Scientist: The target is a bacterial methylated-DNA--protein-cysteine methyltransferase, with this sequence: MYYDSFESPLGKIHILADESGLRQLTLCLHHPVESCKQWKHSPKHLAQYKKQIIEFLKGERAKFDIPLAPDGTEFQHKVWQVLREIPYGETRSYADIAREIGNPQACRAVGMANNVNPIPLVIPCHRVIGSDGELTGYRYGLEIKQKLLTMEKNGG

The starting design is a 72-residue minibinder: QENEDGFKSEEALEIAEKILDRADELAEKYGVHPMDVYSLLADVIKRLFKGELEGALEEAEEIFKKWEAEQQ

In silico complex, binder last:
Amino acid sequence: MYYDSFESPLGKIHILADESGLRQLTLCLHHPVESCKQWKHSPKHLAQYKKQIIEFLKGERAKFDIPLAPDGTEFQHKVWQVLREIPYGETRSYADIAREIGNPQACRAVGMANNVNPIPLVIPCHRVIGSDGELTGYRYGLEIKQKLLTMEKNGG
Amino acid sequence: QENEDGFKSEEALEIAEKILDRADELAEKYGVHPMDVYSLLADVIKRLFKGELEGALEEAEEIFKKWEAEQQ
């Protein structure tokens, strides 16, 4: 496991990756990230990941070219895969995601999977909103969600 | 094997559904979207997905109590 932390327009970000890819991205606005003795601080190995995340937050990048290896259940992986297919600058409702995974009754479960997304920004959980266009809740706060959506509408 | 909603047991799913039913009740009471309340529960729900059931209901109720006090 390799990790790095760096400053960004959204505050301090912590990333965790291994040979399979990026495993976690944490927005560290309110509490320190957990550390592990086995994790190696490796800013040079993660420089490409950091570069792309910073470019995205500056509105200079619409797509990521980062291998992803999130840990999760089979259902969570289905949800996160559909999230990754939402184009930059677009949004979907929770009901849209539930239909796309083939379970239109699973809006609550989709919401839960969206909320525990281990790699925000790159897996774009912020692009999921209410059916009537309301932002709805976001793990990192509605202010950050609005900033991301506004940035994507202005950029590209 | 996980169930249709991604939980490792029916017991974990039942606890999660009970917590979300309470969240839905609070959302209706205060006129907010259910996801506004669900977003407070990320750590509890994450543990339930892992099959860690102990204390989940108590933690959720404490979260709801604090949130509801802030609505006044």

Where do they meet?

Colleague: The structures are computed, and every outcome rests on a prediction of the interface rather than a measured affinity. The binder's opening loop lies by target Thr73, Glu74, Phe75 and Ala109. Its first helix offers Asp21 and Asp24 to target Arg108. Its second helix runs from target Tyr94 and the Thr136 to Arg139 loop across to the nonpolar Met112 and Val116. Each mutant is compared with the reference, the best design so far.

Scientist: How would F49Y, in the binder's second helix, change its engagement with the target?

Colleague: It greatly strengthens predicted engagement, and this mutant becomes the reference. Phe49 rests against target Gln76, Met112 and Val116, and Tyr49 against Gln76 and Val116. Tyrosine keeps the ring and adds a hydroxyl, which may suit a partly polar patch, though no hydrogen bond from it appears to explain so large a gain.

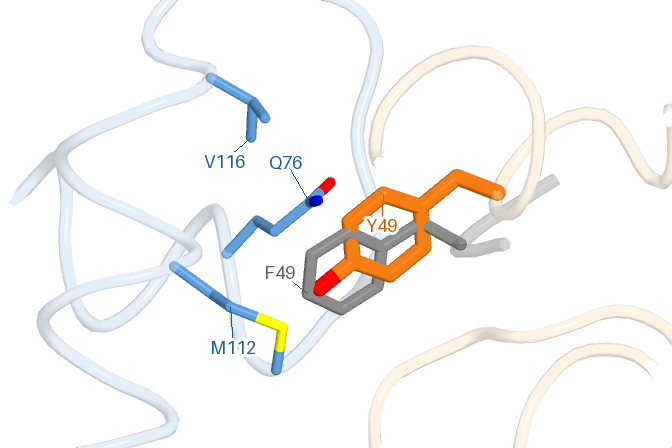
F49Y beside target Gln76, Met112 and Val116, with the old side chain gray, the new one orange and target residues blue. Each close-up shows one of several predicted models, with close polar atoms joined by dashes; only those that persist from model to model count as bonds in the text.

Scientist: After L20A, in the first helix, does binding go down?

Colleague: No, predicted binding goes up, so Ala20 joins Tyr49 in the reference. Leucine touches target Arg108 and Met112, while alanine reaches only Arg108. Binder Glu2 and Glu4 gain hydrogen bonds to the target's Phe75 backbone and Asn103, respectively. Less bulk may let the binder settle more comfortably.

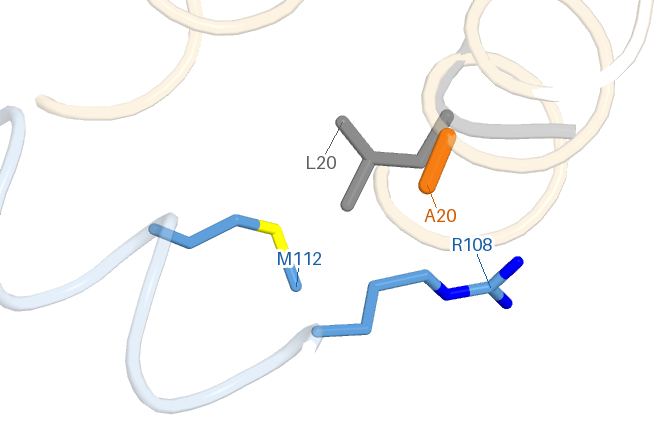
L20A with target Arg108 and Met112.

Scientist: What do you predict for complex formation with D5Y, in the opening loop?

Colleague: It is predicted to be favored, and the mutation is carried forward. Asp5 contacts only target Ala109, whereas Tyr5 also covers Phe75 and Ala106. An aromatic ring probably suits these nonpolar neighbors better than a carboxylate, which is costly to shield from water.

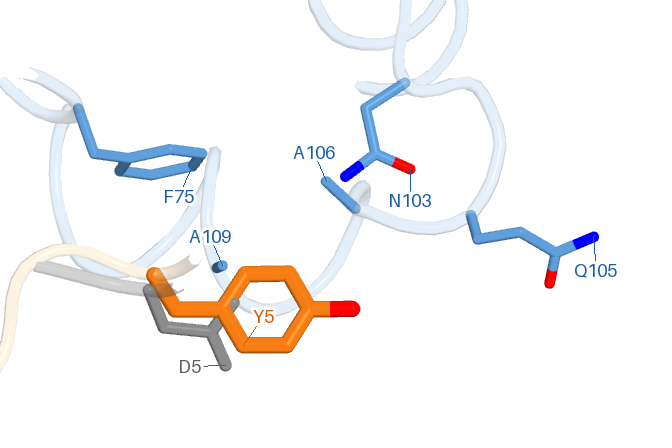
D5Y with target Phe75, Ala106 and Ala109.

Scientist: Does G51N, in the loop after the second helix, make it bind better?

Colleague: No, it is predicted to bind far worse, so the reference stands. Gly51 has no lasting contact with the target, and the mutant cannot be placed reliably. Glycine allows backbone angles that are harder for other residues, so this turn may depend on it.

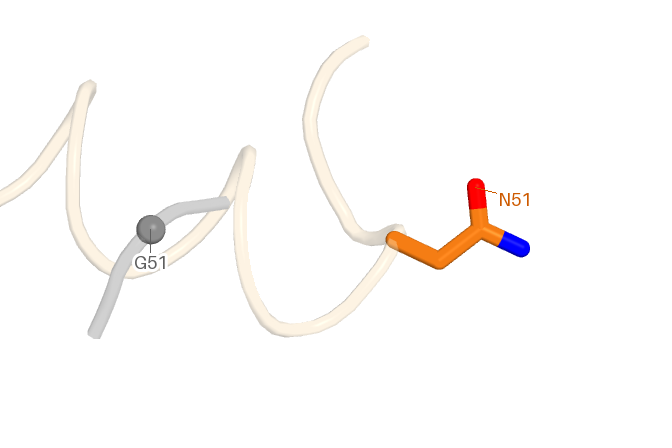
G51N laid onto the reference's pose, with no target residue near enough to draw.

Scientist: How would K65A, in the third helix, affect engagement?

Colleague: It sharply weakens modelled engagement, and Lys65 stays. Neither side chain holds a contact with the target, and a new touch between binder His33 and target Glu134 hardly explains the drop. An effect on the binder's own fold is possible.

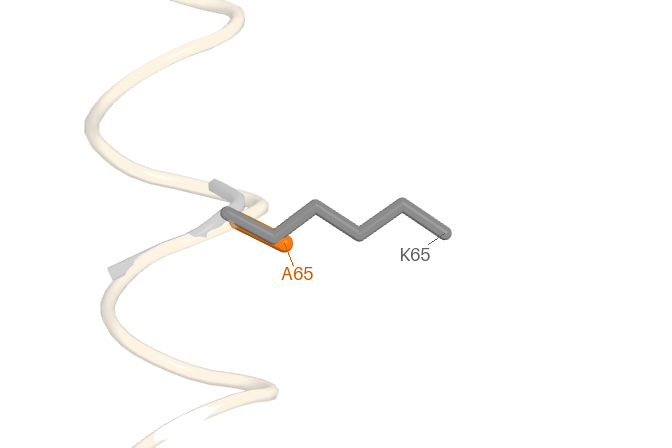
K65A, with no target residue within drawing range.

Scientist: Does binding fall with E28K, in the first helix?

Colleague: No, predicted binding stays about level, and the reference keeps Glu28. Neither residue engages the target consistently, which may be why reversing the charge is tolerated. A hydrogen bond appears from binder Glu17's backbone to target Arg108, without evident benefit.

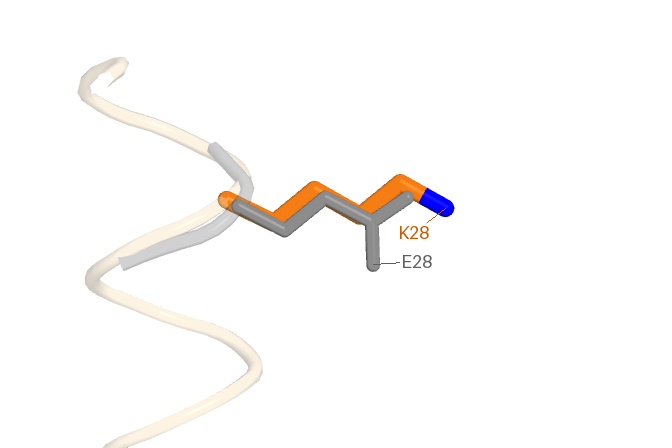
E28K, with no target residue close enough to show.

Scientist: Predict how E2S, in the opening loop, affects complex formation.

Colleague: It is predicted to be essentially unaffected, so Glu2 remains. Glutamate lies against target Thr73 and Glu74 and hydrogen bonds to the backbone of Glu74 and Phase75; serine keeps only the Thr73 contact. Removing a negative charge beside target Glu74 may offset the lost bonds.

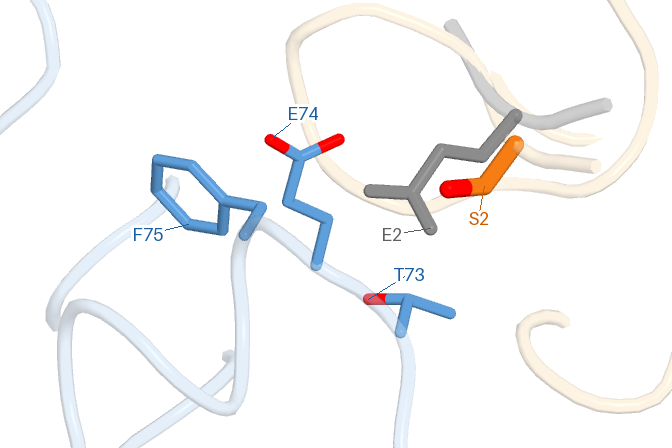
E2S with target Thr73, Glu74 and Phe75.

Scientist: Does M35D, in the second helix, improve binding?

Colleague: No, computed binding is much worse, and the mutation is dropped. Met35 fits against target Tyr94 and Gly111. Aspartate gives up both for a hydrogen bond to Thr136, while binder Tyr38 loses its hold on target Arg108. A short, charged side chain seems a poor substitute for methionine's long nonpolar one.

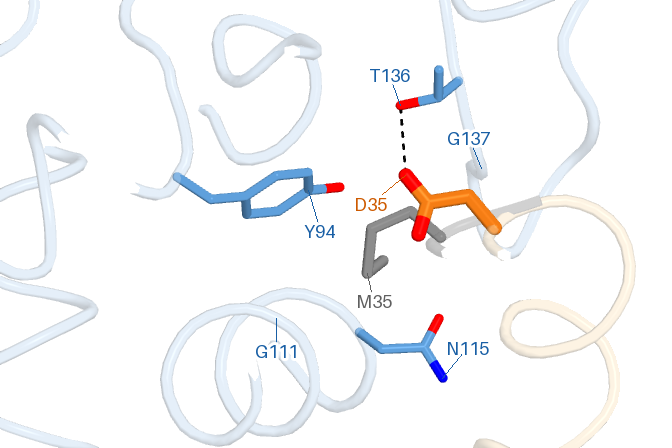
M35D with target Tyr94, Gly111 and Thr136.

Scientist: What would H33L, in the loop before the second helix, do to engagement?

Colleague: It weakens predicted engagement, so His33 is retained. Histidine touches target Tyr94 and Thr136; leucine keeps Thr136 but trades Tyr94 for Glu134. Losing contact between two rings and setting a greasy group beside an acid could both contribute.

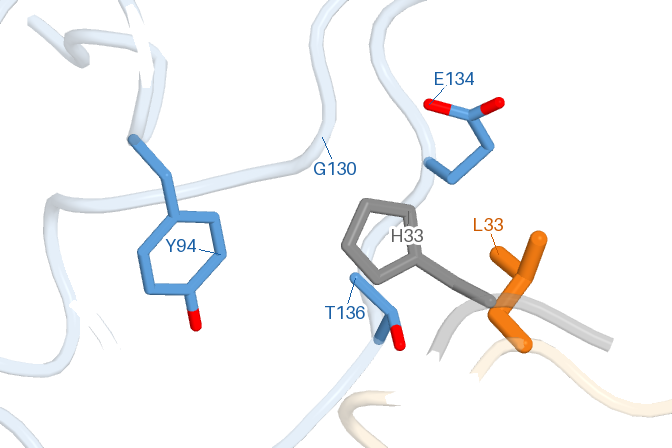
H33L with target Tyr94, Glu134 and Thr136.

Scientist: After D21G, in the first helix, does binding drop?

Colleague: Yes, it is predicted to drop, and the reference holds. Asp21 forms a salt bridge with target Arg108, which glycine only grazes. The lost charge pair is the likely cause, and glycine may also loosen the helix.

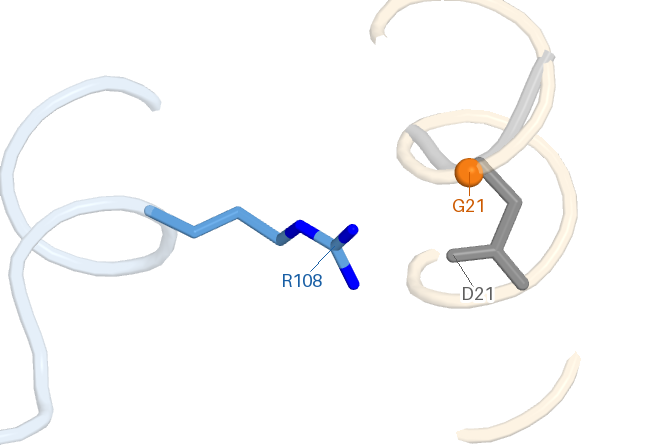
D21G with target Arg108.

Scientist: What is the forecast for complex formation with Y49L?

Colleague: It is predicted to be strongly disfavored, so Tyr49 stays. In the current reference, the ring lies across target Gln76, Met112 and Val116. Leucine only brushes Gln76 and Val116, and binder Glu2 loses its hydrogen bonds to the target backbone. Being hydrophobic is apparently not enough here.

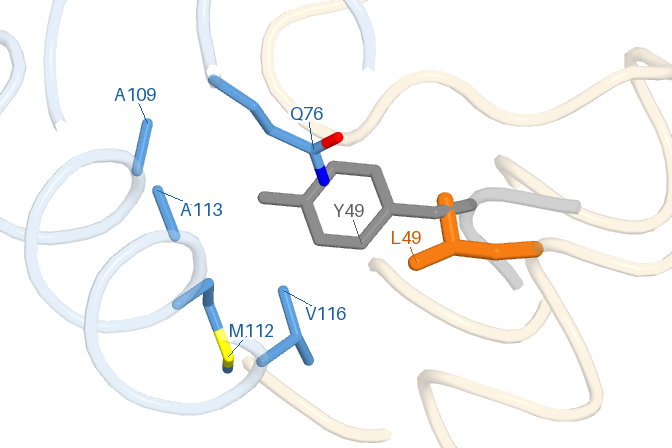
Y49L with target Gln76, Met112 and Val116.

Scientist: Does D21E make the binder hold the target better?

Colleague: No, it is expected to bind worse, and Asp21 is kept. Glutamate has the same charge, yet the salt bridge to target Arg108 gives way to a marginal contact. Together with the glycine mutant, this suggests that the site needs a carboxylate at aspartate's particular reach.

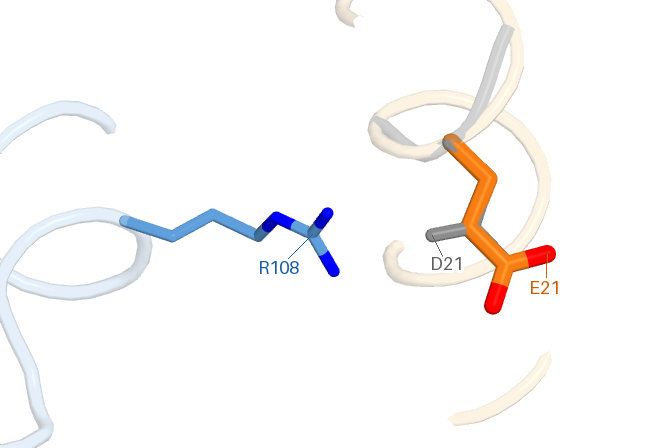
D21E with target Arg108.

Scientist: How would E17D, a helical turn earlier, change engagement?

Colleague: It leaves predicted engagement about unchanged, and is not adopted. Glu17 scarcely meets target Arg108, while Asp17 forms a salt bridge with it. That arginine already pairs with binder Asp21 and Asp24, so another acid may have little to add.

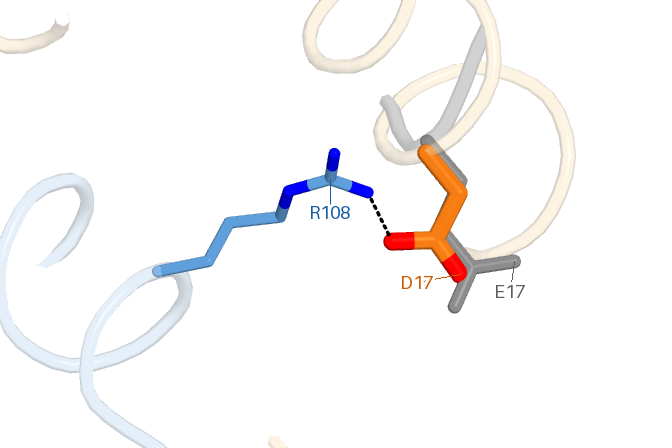
E17D with target Arg108.

Scientist: Does I45F, in the second helix, lower binding?

Colleague: No, modelled binding stays roughly level, and Ile45 remains. Isoleucine contacts target Met112 and Val116, and phenylalanine only Met112. The broader ring may make up for the missing contact, leaving either nonpolar shape acceptable.

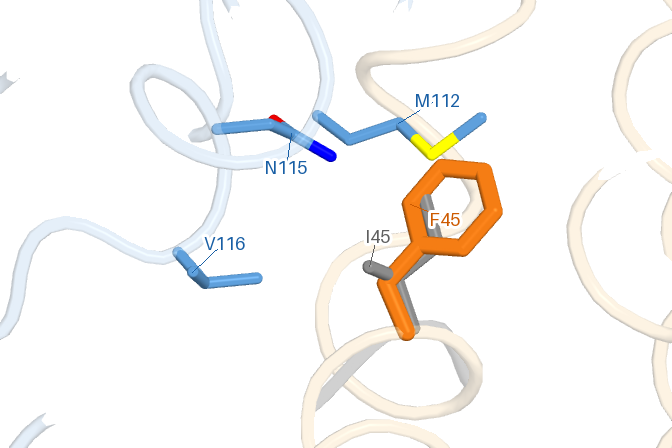
I45F with target Met112, Asn115 and Val116.

Scientist: Predict the effect of Y49N on complex formation.

Colleague: It is predicted to be heavily disfavored, leaving the reference as it is. Asparagine hydrogen bonds to target Gln76 but lacks tyrosine's contacts with Met112 and Val116. Binder Tyr5 also leaves target Phe75. A polar link seemingly cannot replace the large ring's coverage.

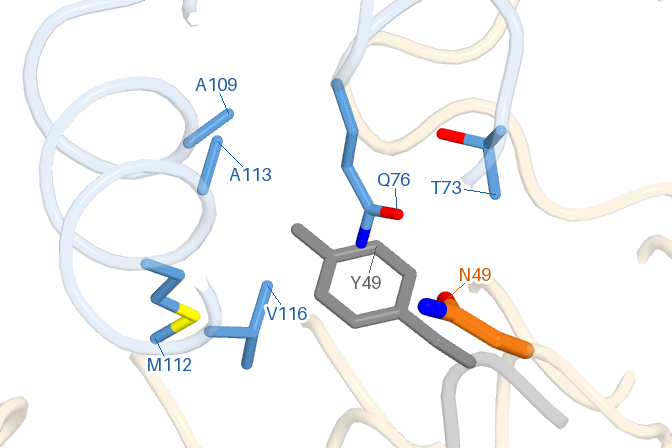
Y49N with target Gln76, Met112 and Val116.

Scientist: Does Y49H give better binding?

Colleague: No, predicted binding is far worse, and tyrosine is kept. Histidine touches target Thr73 and hydrogen bonds to Gln76, but it too abandons Met112 and Val116. Since phenylalanine also trails tyrosine, the position seems to prefer a large ring combined with a polar tip.

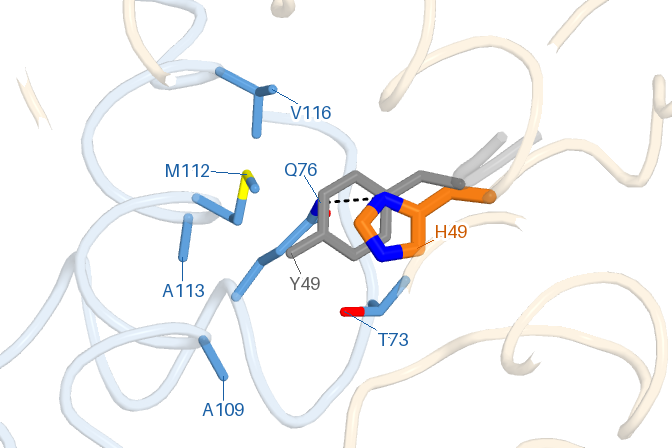
Y49H with target Thr73, Gln76, Met112 and Val116.

Scientist: How would M35V alter engagement?

Colleague: It greatly weakens computed engagement, so Met35 stays. Valine still meets target Tyr94, but touches Thr136 and Gly137 in place of Gly111. Both valine and aspartate miss Gly111, which suggests that methionine's length and flexibility matter beyond its being nonpolar.

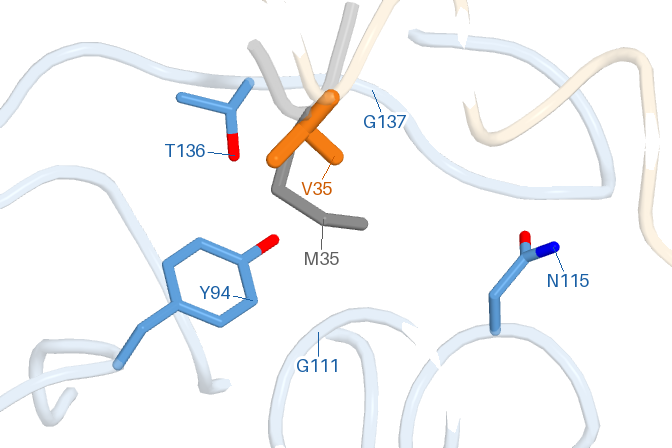
M35V with target Tyr94, Gly111, Thr136 and Gly137.

Scientist: After Y5F, does binding go down?

Colleague: No, it is predicted to stay about level, and the reference keeps Tyr5. Both rings sit against target Phe75, Ala106 and Ala109. The advantage over aspartate therefore probably comes from the ring, with the hydroxyl dispensable here, unlike at binder position 49.

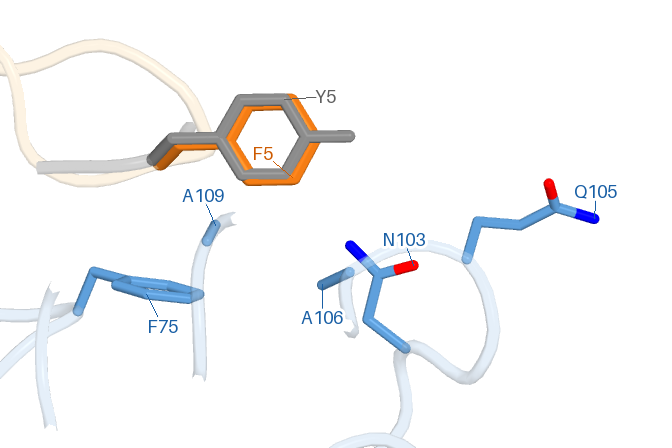
Y5F with target Phe75, Ala106 and Ala109.

Scientist: Which design comes out best overall?

Colleague: The one carrying F49Y, L20A and D5Y, which has a confidently modelled interface and is predicted to bind far better than the start. Its sequence is: QENEYGFKSEEALEIAEKIADRADELAEKYGVHPMDVYSLLADVIKRLYKGELEGALEEAEEIFKKWEAEQQ

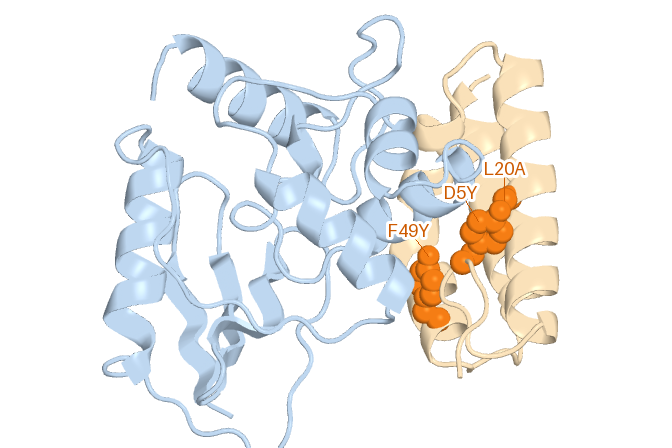
The whole final complex, with the target pale blue, the binder pale orange and the side chains changed by D5Y, L20A and F49Y as orange spheres.

Scientist: So what does this target want from a binder?

Colleague: The predictions favor well-fitted cover for its nonpolar patches. That means tyrosine at binder position 49, across target Gln76, Met112 and Val116, and tyrosine or phenylalanine at position 5, against target Phe75, Ala106 and Ala109. Position 45 accepts isoleucine or phenylalanine beside target Met112. Near target Tyr94, they favor histidine at 33 and a long, flexible methionine at 35. Around target Arg108, they prefer a small alanine at 20 and aspartate at 21. Binder Asp24 and Asp43 form salt bridges to target Arg108 and Arg139, respectively, though no mutant tests their worth.

The predictions argue against smaller side chains at 35 or 49, even ones that gain a hydrogen bond, and against lengthening or removing the acid at 21. They also favor keeping binder Gly51 and Lys65, since a residue can matter without touching the target.